# Reshaping a nanobody against a bacterial nucleotidyltransferase

The starting design is a 116-residue nanobody that sits against a mostly helical face of a bacterial nucleotidyltransferase. All structures and binding changes here are computed, with nothing measured in the lab.

Target sequence: MARGEKLQRSFEDFKASFEKLNEAVSDTFRAQYKEEIIIEIVTKRFEYTYETLWKLLKELLLEEGVETATPLQCFKEAFKIGLVSQESEEIFPLIVKKRNEIVHIYSADKAYEIYLLIRNSFIPAITAVSKNLQKRIHIS

Starting nanobody: EVKLVESGGGLVQPGGSLRLSCAASGSLTEFILIGWYRQTPGKQRDLVADIATANTIYYGDSVKGRFTISRDNTKNTVYLQMNSLKPEDTAVYYCYGTAKGRGHYWGQGTQVTVSS

Co-folded model of the target and the binder:
């Protein structure tokens, strides 16, 4: 597979999962389902978006000569090369932390709080990175 | 028993400003989320803005850049500053909150009318 084809496919996988996550927080989607169902769907689609995002970043960084092994390392290196803005620098370590906490959610209050973090904080930060990725991947 | 009471609605010309207040009878720190919905006749309530624990904020796309939500825990009040108002902002605005233990609370609503 040519170098650009793998990176382009990974970018398309990320965009598809992120589009689904954005759908789940829309007003239209909220009108269709009970709150507890929305919380579960948003959380699951966030998990998918997280996986596709850090795998995409790993591949992009490798093409630029930077090897990474963990999601946190990917996000820190992405900050160094300007994909993650200074305003979002502290949000991505929190994304990693909260992603790891999802498997231990056993209370409705905690599930709701994580859902609100995804909607109010993580999606905006990922949106900004997505725009920067689009520019960087399409530069020849 | 927690109650939410809105104030500050009224009639304003396009391009004008209003500030809505939502006073809570209990402590705002009991809320995981507090914010504003709006409703026009015959339509579903739309999420306008909210503020959650750790002061994370959401704005609906149609109001982003024009509206600002804030909270004052010492006054147990949440504010919605509405600038650059448009006729399509005409609605009943409801304060809404979710308390720990998942209690859901609505205010009575305050009318905002943007008309020349």
């Amino acid at each position: 597979m040519a170098r650009g084809e793998k990176l382009q496919r990974s970018f398309e996988d990320f965009k598809a999962s992120f589009e689904k996550l954005n759908e789940a927080v829309s007003d239209t989607f909220r009108a269709q389902y009970k709150e507890e169902i929305i919380i579960e769907i948003v959380t699951k689609r966030f998990e998918y978006t997280y996986e596709t995002l850090w795998k995409l970043l790993k591949e992009l960084l490798l093409e630029e000569g930077v090897e990474t092994a963990t999601p946190l390392q990917c996000f820190k290196e992405a900050f160094k090369i300007g994909l993650v803005s200074q305003e979002s620098e502290e949000i991505f370590p929190l994304i990693v932390k909260k992603r790891n906490e999802i498997v231990h959610i056993y209370s409705a209050d905690k599930a709701y709080e994580i859902y609100l973090l995804i909607r109010n904080s993580f999606i905006p930060a990922i949106t900004a990175v997505s725009k920067n990725l689009q520019k960087r991947i399409h530069i020849s | 028993e927690v109650k939410l009471v809105e104030s500050g609605g009224g009639l304003v010309q396009p391009g004008g400003s209003l500030r809505l207040s939502c006073a809570a009878s209990g402590s705002l720190t009991e809320f995981i989320l507090i914010g504003w919905y709006r409703q026009t006749p015959g339509k579903q309530r739309d999420l306008v803005a909210d503020i959650a624990t750790a002061n994370t904020i959401y704005y609906g796309d149609s109001v982003k850049g024009r509206f600002t939500i804030s909270r004052d825990n010492t006054k147990n009040t949440v504010y919605l500053q509405m600038n650059s108002l448009k006729p399509e902002d005409t609605a009943v605005y409801y304060c809404y909150g979710t308390a720990k233990g998942r209690g859901h609370y609505w205010g009575q609503g305050t009318q905002v009318t943007v008309s020349s």

Numbering runs sequentially along each chain, without an antibody scheme. In the binder's CDR1 loop, Ile32 rests against target Asp109, Tyr112 and Glu113, and Leu33 against target Leu116. In CDR2, Asp50, Thr56 and Tyr58 gather around target Arg119 and Asn120. In CDR3, Thr98 meets target Tyr112, and Arg102 pairs with target Glu35. Framework residues Tyr37 and Leu47 touch target Arg30.

Each mutant is compared with the parent sequence, meaning the best design so far.

## 1. I57T and G101T

Assume I57T and G101T are introduced. Is binding predicted to drop?

Yes, sharply. In the parent, Ile57 grazes target Asn120 and the Gly101 backbone hydrogen-bonds to target Asp109. The mutant cannot be placed reliably. A branched threonine may restrict CDR3 where glycine allows flexibility, but neither replacement is tested alone.

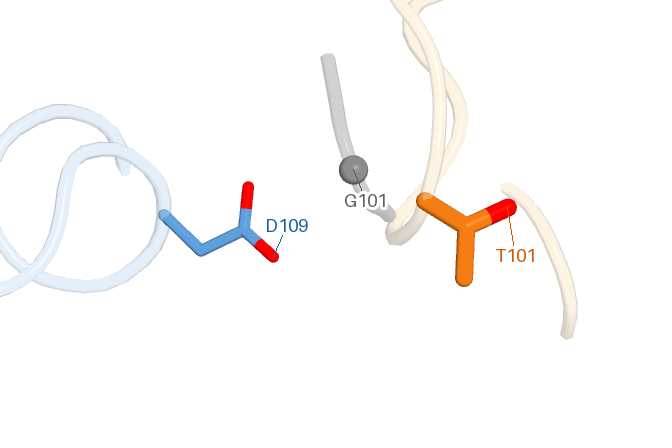
G101T overlaid on the parent's pose near target Asp109, with the old side chain gray, the new orange and target residues blue. These views use one predicted model apiece and draw its polar contacts as dashes; the description keeps to bonds found in a majority of the models.

## 2. T56G, I57P and Y58F

Do T56G, I57P and Y58F make this nanobody a weaker binder?

Yes, it is predicted to be far weaker. Binder Thr56 and Ile57 originally meet target Asn120, while Tyr58 leans on target Arg119. No dependable pose emerges afterward. Proline constrains the backbone and phenylalanine lacks tyrosine's hydroxyl, though the responsible change is unclear.

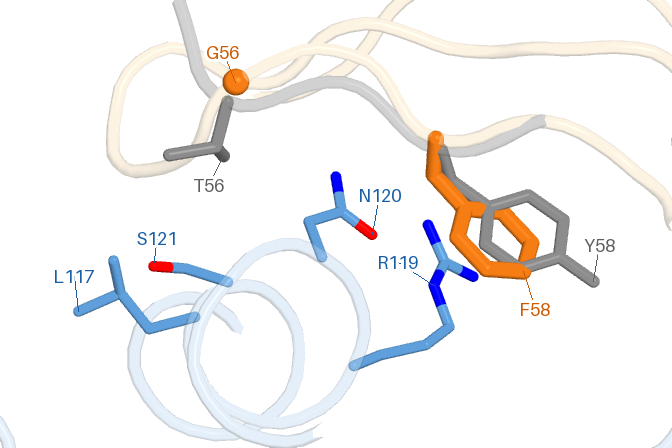
Y58F and T56G on the parent's pose, near target Arg119 and Asn120.

## 3. L33V and G101T

Would L33V with G101T count as affinity-maturing?

No, predicted affinity erodes badly. Valine shortens the side chain touching target Leu116, and threonine again replaces the glycine bonded to target Asp109. The mutant's placement is uncertain. Two losses involving G101T make it a suspect, without proving the case.

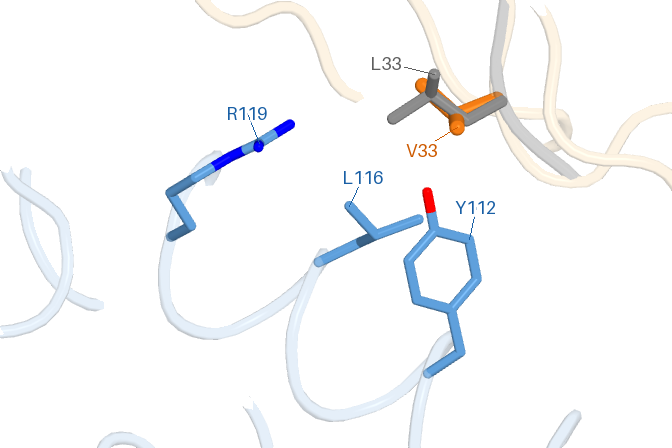
L33V on the parent's pose, near target Tyr112, Leu116 and Arg119.

## 4. A52L and H104R

What impact do A52L and H104R have on binding strength?

Predicted strength decreases greatly. In the parent, Ala52 touches target Leu116 and His104 only brushes target Glu35. Both new side chains reach farther, but without a trustworthy pose, contacts cannot explain the loss.

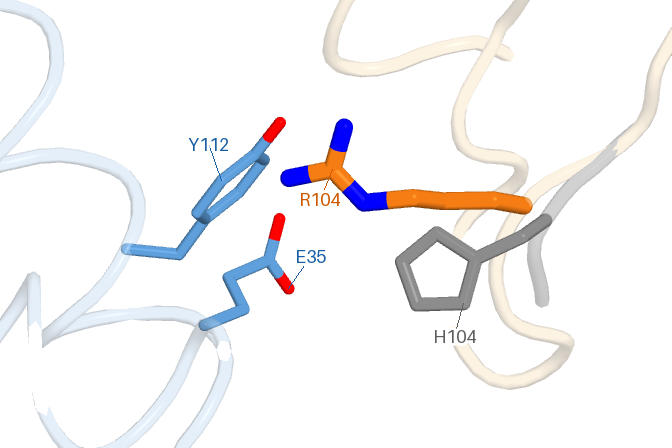
H104R on the parent's pose, near target Glu35 and Tyr112.

## 5. E30S and A52L

Suppose E30S and A52L are made. Is binding expected to fall?

Yes, it is predicted to fall steeply. Binder Glu30 has no consistent target contact, and leucine adds bulk beside target Leu116. The mutant finds no convincing position, hinting that this parent may accommodate Leu52 poorly.

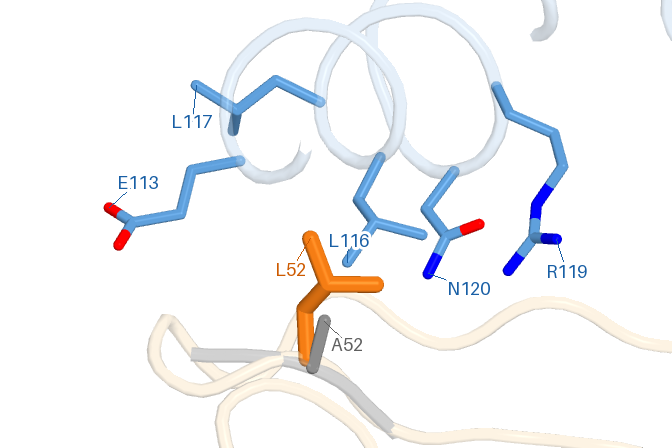
A52L on the parent's pose, near target Leu116, Leu117 and Asn120.

## 6. I57T and H104R

Do I57T and H104R weaken the binder?

Yes, modelled binding is weaker. Thr57 grazes target Asn120 as isoleucine does. Positively charged Arg104 turns histidine's faint contact with target Glu35 into a salt bridge and also touches target Tyr112.

However, the nanobody shifts. It gains hydrogen bonds to target Val25 and Asp27, but loses those from Thr56 to target Asn120 and from Thr98 to target Tyr112. Binder Ile32 also leaves that tyrosine, and binder Asp61 nears the like-charged Asp27. These costs may outweigh the gains, and the starting design remains the parent sequence.

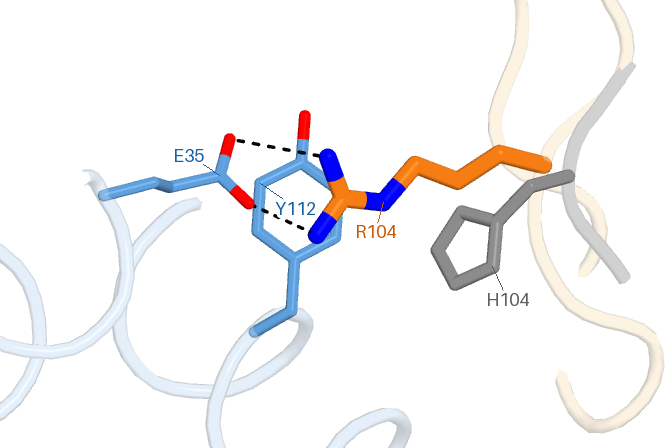
H104R near target Glu35 and Tyr112, with the parent overlaid on the mutant's pose.

## 7. T56G, I57T and H104R

Would T56G, I57T and H104R together mature affinity?

Yes, predicted affinity improves, and this mutant becomes the parent sequence. Gly56 keeps the backbone hydrogen bond to target Asn120, Thr57 still grazes that residue, and Arg104 bridges to target Glu35. Binder Tyr58 gains hydrogen bonds to target Asp27 and the Val25 backbone, and Ile32 reaches target Leu116, although Gly101 releases target Asp109.

Only T56G separates this mutant from the previous one. Glycine plausibly lets CDR2 adjust while keeping hold of the target.

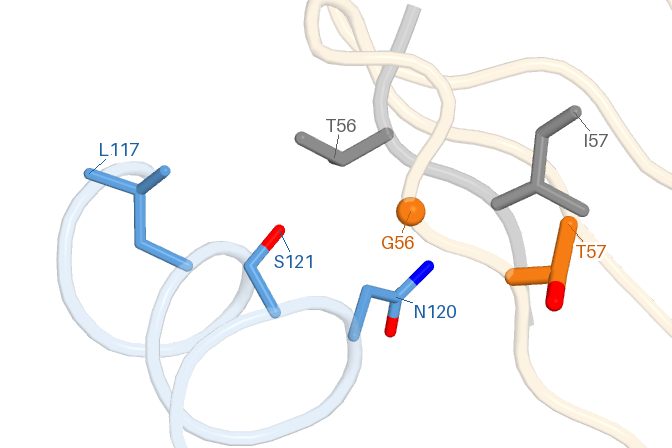
T56G and I57T near target Leu117, Asn120 and Ser121.

## 8. D50S and G56H

How do D50S and G56H affect binding strength?

Computed strength decreases sharply. Binder Asp50 forms a salt bridge with target Arg119 and a hydrogen bond to target Asn120, which Gly56 also holds. Serine removes the charge and histidine adds bulk. Either could explain why no reliable pose remains.

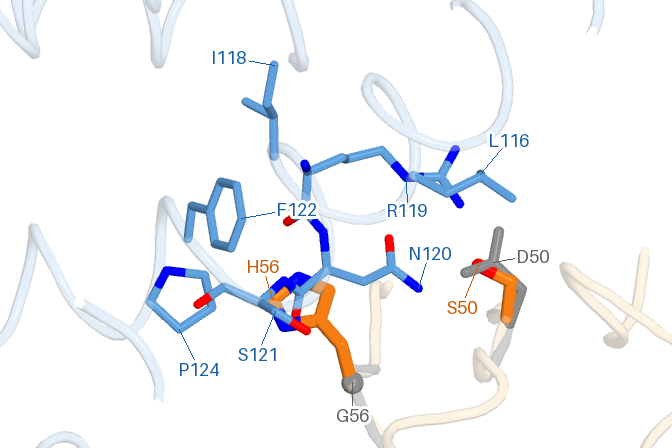
G56H and D50S on the parent's pose, near target Arg119, Asn120 and Ser121.

## 9. I32L and G103E

Assume I32L and G103E are introduced. Is binding predicted to drop?

No, it is predicted to rise, and both replacements join the parent sequence. Leu32 keeps isoleucine's contact with target Tyr112 but trades target Leu116 for Glu113. Binder Arg102 now lies against Tyr112 too. Position 103 has no stable target contact before or after. Better packing around the tyrosine may help, though the credit cannot be divided.

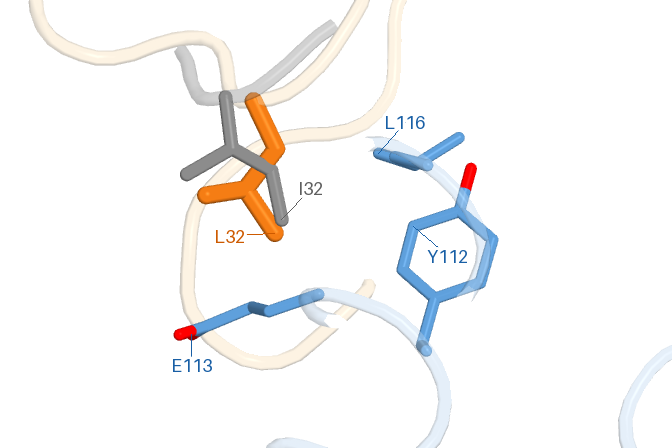
I32L near target Tyr112, Glu113 and Leu116.

## 10. D50E and Y58D

Do D50E and Y58D make a weaker binder?

Yes, a far weaker one is predicted, with no settled pose. In this parent, Tyr58 hydrogen-bonds to target Arg30 and the Val25 backbone while lying against Arg30 and Arg119. Aspartate lacks that ring and reach. Binder Glu50 keeps its charge, but may be too long to pair well with target Arg119.

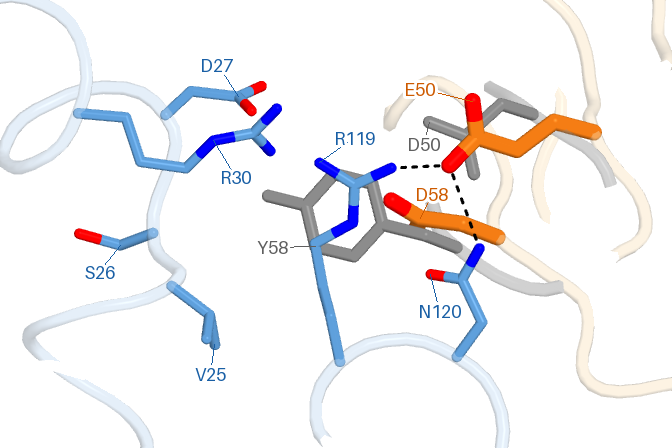
Y58D and D50E near target Val25, Arg30, Arg119 and Asn120.

## 11. D50G and G56R

Would D50G with G56R be an affinity-maturing change?

No, computed affinity erodes severely. Gly50 loses aspartate's bonds to target Arg119 and Asn120. Arg56 touches target Leu117 but gives up the backbone bond to Asn120. The nanobody moves, and its Tyr58 loses hydrogen bonds to target Val25 and Arg30. New packing elsewhere apparently cannot replace this polar network.

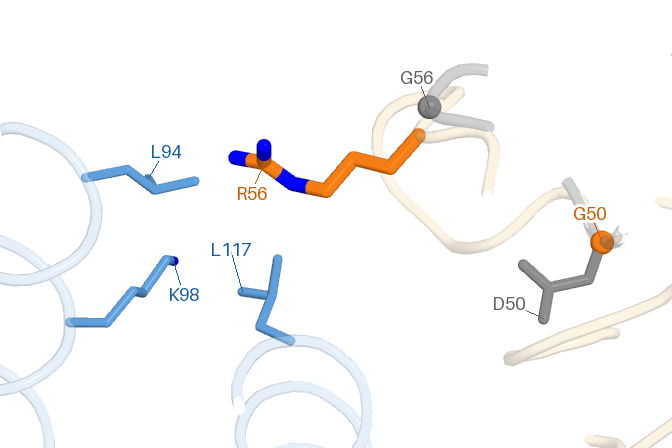
G56R and D50G with target Leu94, Lys98 and Leu117, the parent overlaid on the mutant's pose.

## 12. T57G and R104Y

What do T57G and R104Y do to binding strength?

Predicted strength falls a long way. The parent's Thr57 shares a backbone-to-backbone hydrogen bond with target Asn120, and Arg104 pairs with target Glu35. The mutant's pose is unresolved, but neutral tyrosine cannot form that salt bridge, and a second consecutive glycine may loosen CDR2 too much.

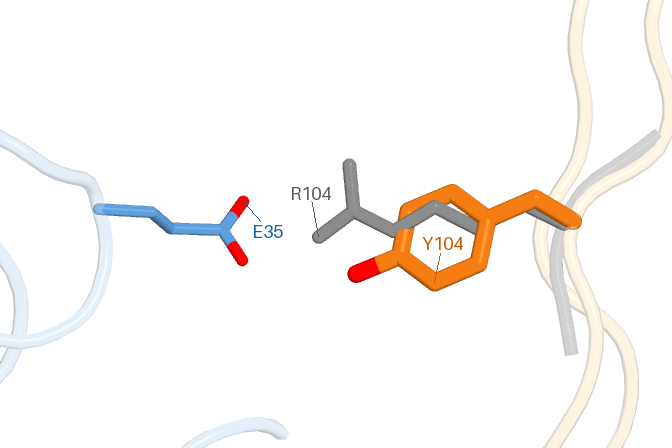
R104Y on the parent's pose, near target Glu35.

## 13. G56A and Y58G

Suppose G56A and Y58G are made. Is binding expected to drop?

Yes, a large drop is predicted. Ala56 preserves the backbone bond to target Asn120. Gly58 merely brushes that residue, abandoning tyrosine's contacts with target Val25, Arg30 and Arg119, and binder Ala52 loses touch with Asn120. The missing tyrosine seems the likelier cause.

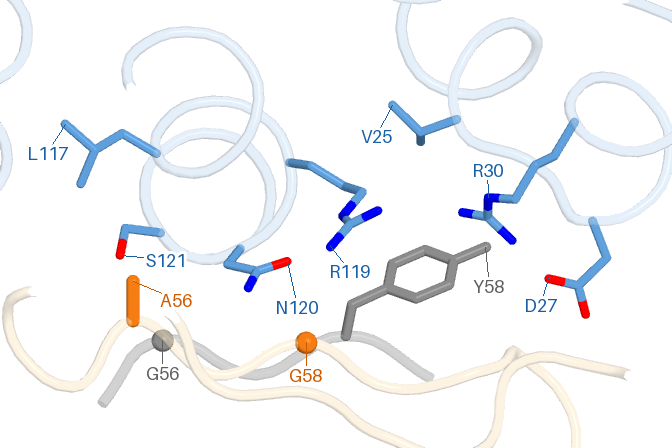
Y58G and G56A near target Val25, Arg30, Arg119 and Asn120.

## 14. D50T and T98N

Do D50T and T98N weaken the binder?

Yes, modelled binding is much weaker, and the placement is unreliable. Thr50 lacks the charge that complements target Arg119. Asparagine may also disturb the hydrogen bond and packing between binder Thr98 and target Tyr112.

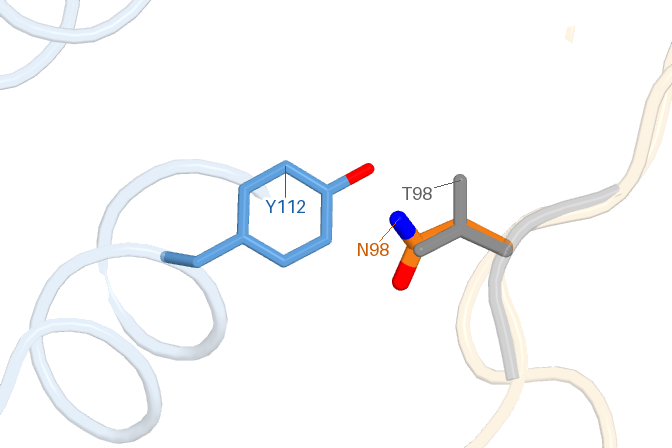
T98N on the parent's pose, near target Tyr112.

## 15. L33V and A52L

Would L33V with A52L mature affinity?

Yes, predicted affinity rises, and both replacements are kept. Val33 retains leucine's contact with target Leu116. Where Ala52 touches only target Asn120, Leu52 also covers Leu116 and Leu117, a natural hydrophobic match. Binder Asp61 gains a hydrogen bond to the target's Asp27 backbone. Both replacements appear in earlier losing mutants, so their value seems to depend on the surrounding sequence.

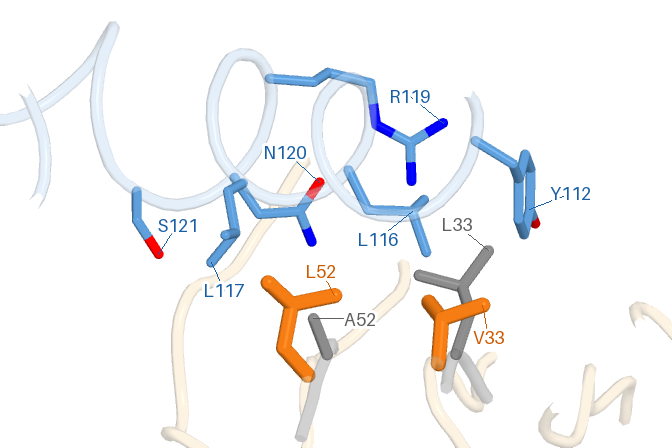
L33V and A52L near target Leu116, Leu117 and Asn120.

## What does this target want from a binder?

The best design carries I32L, L33V, A52L, T56G, I57T, G103E and H104R. It has a confidently modelled interface and is predicted to bind far better than the start.

Final nanobody: EVKLVESGGGLVQPGGSLRLSCAASGSLTEFLVIGWYRQTPGKQRDLVADILTANGTYYGDSVKGRFTISRDNTKNTVYLQMNSLKPEDTAVYYCYGTAKGRERYWGQGTQVTVSS

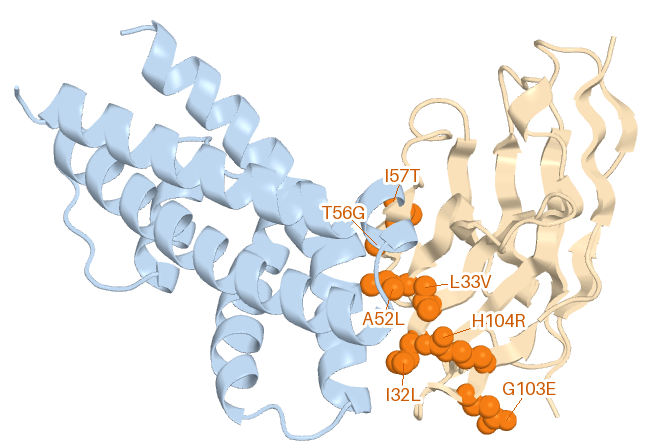
The final complex, with the target pale blue, the binder pale orange and changed side chains as orange spheres.

The predictions favor a CDR2 anchored by Asp50 against target Arg119 and Asn120, with Tyr58 spanning target Val25, Arg30 and Arg119. Binder Gly56 and Thr57 offer their backbones to Asn120.

Around that core, they favor aliphatic side chains at binder positions 32, 33 and 52, covering target Tyr112, Leu116 and Leu117, with binder Thr98 also against the tyrosine. Positive charges suit the acidic patch: binder Arg102 and Arg104 both pair with target Glu35, and the former also reaches Glu36.

They argue against replacing binder Asp50 or Tyr58, putting bulk at 56, proline or glycine at 57, threonine at 101 or tyrosine at 104. Each caution comes from combined replacements, so each remains an inference.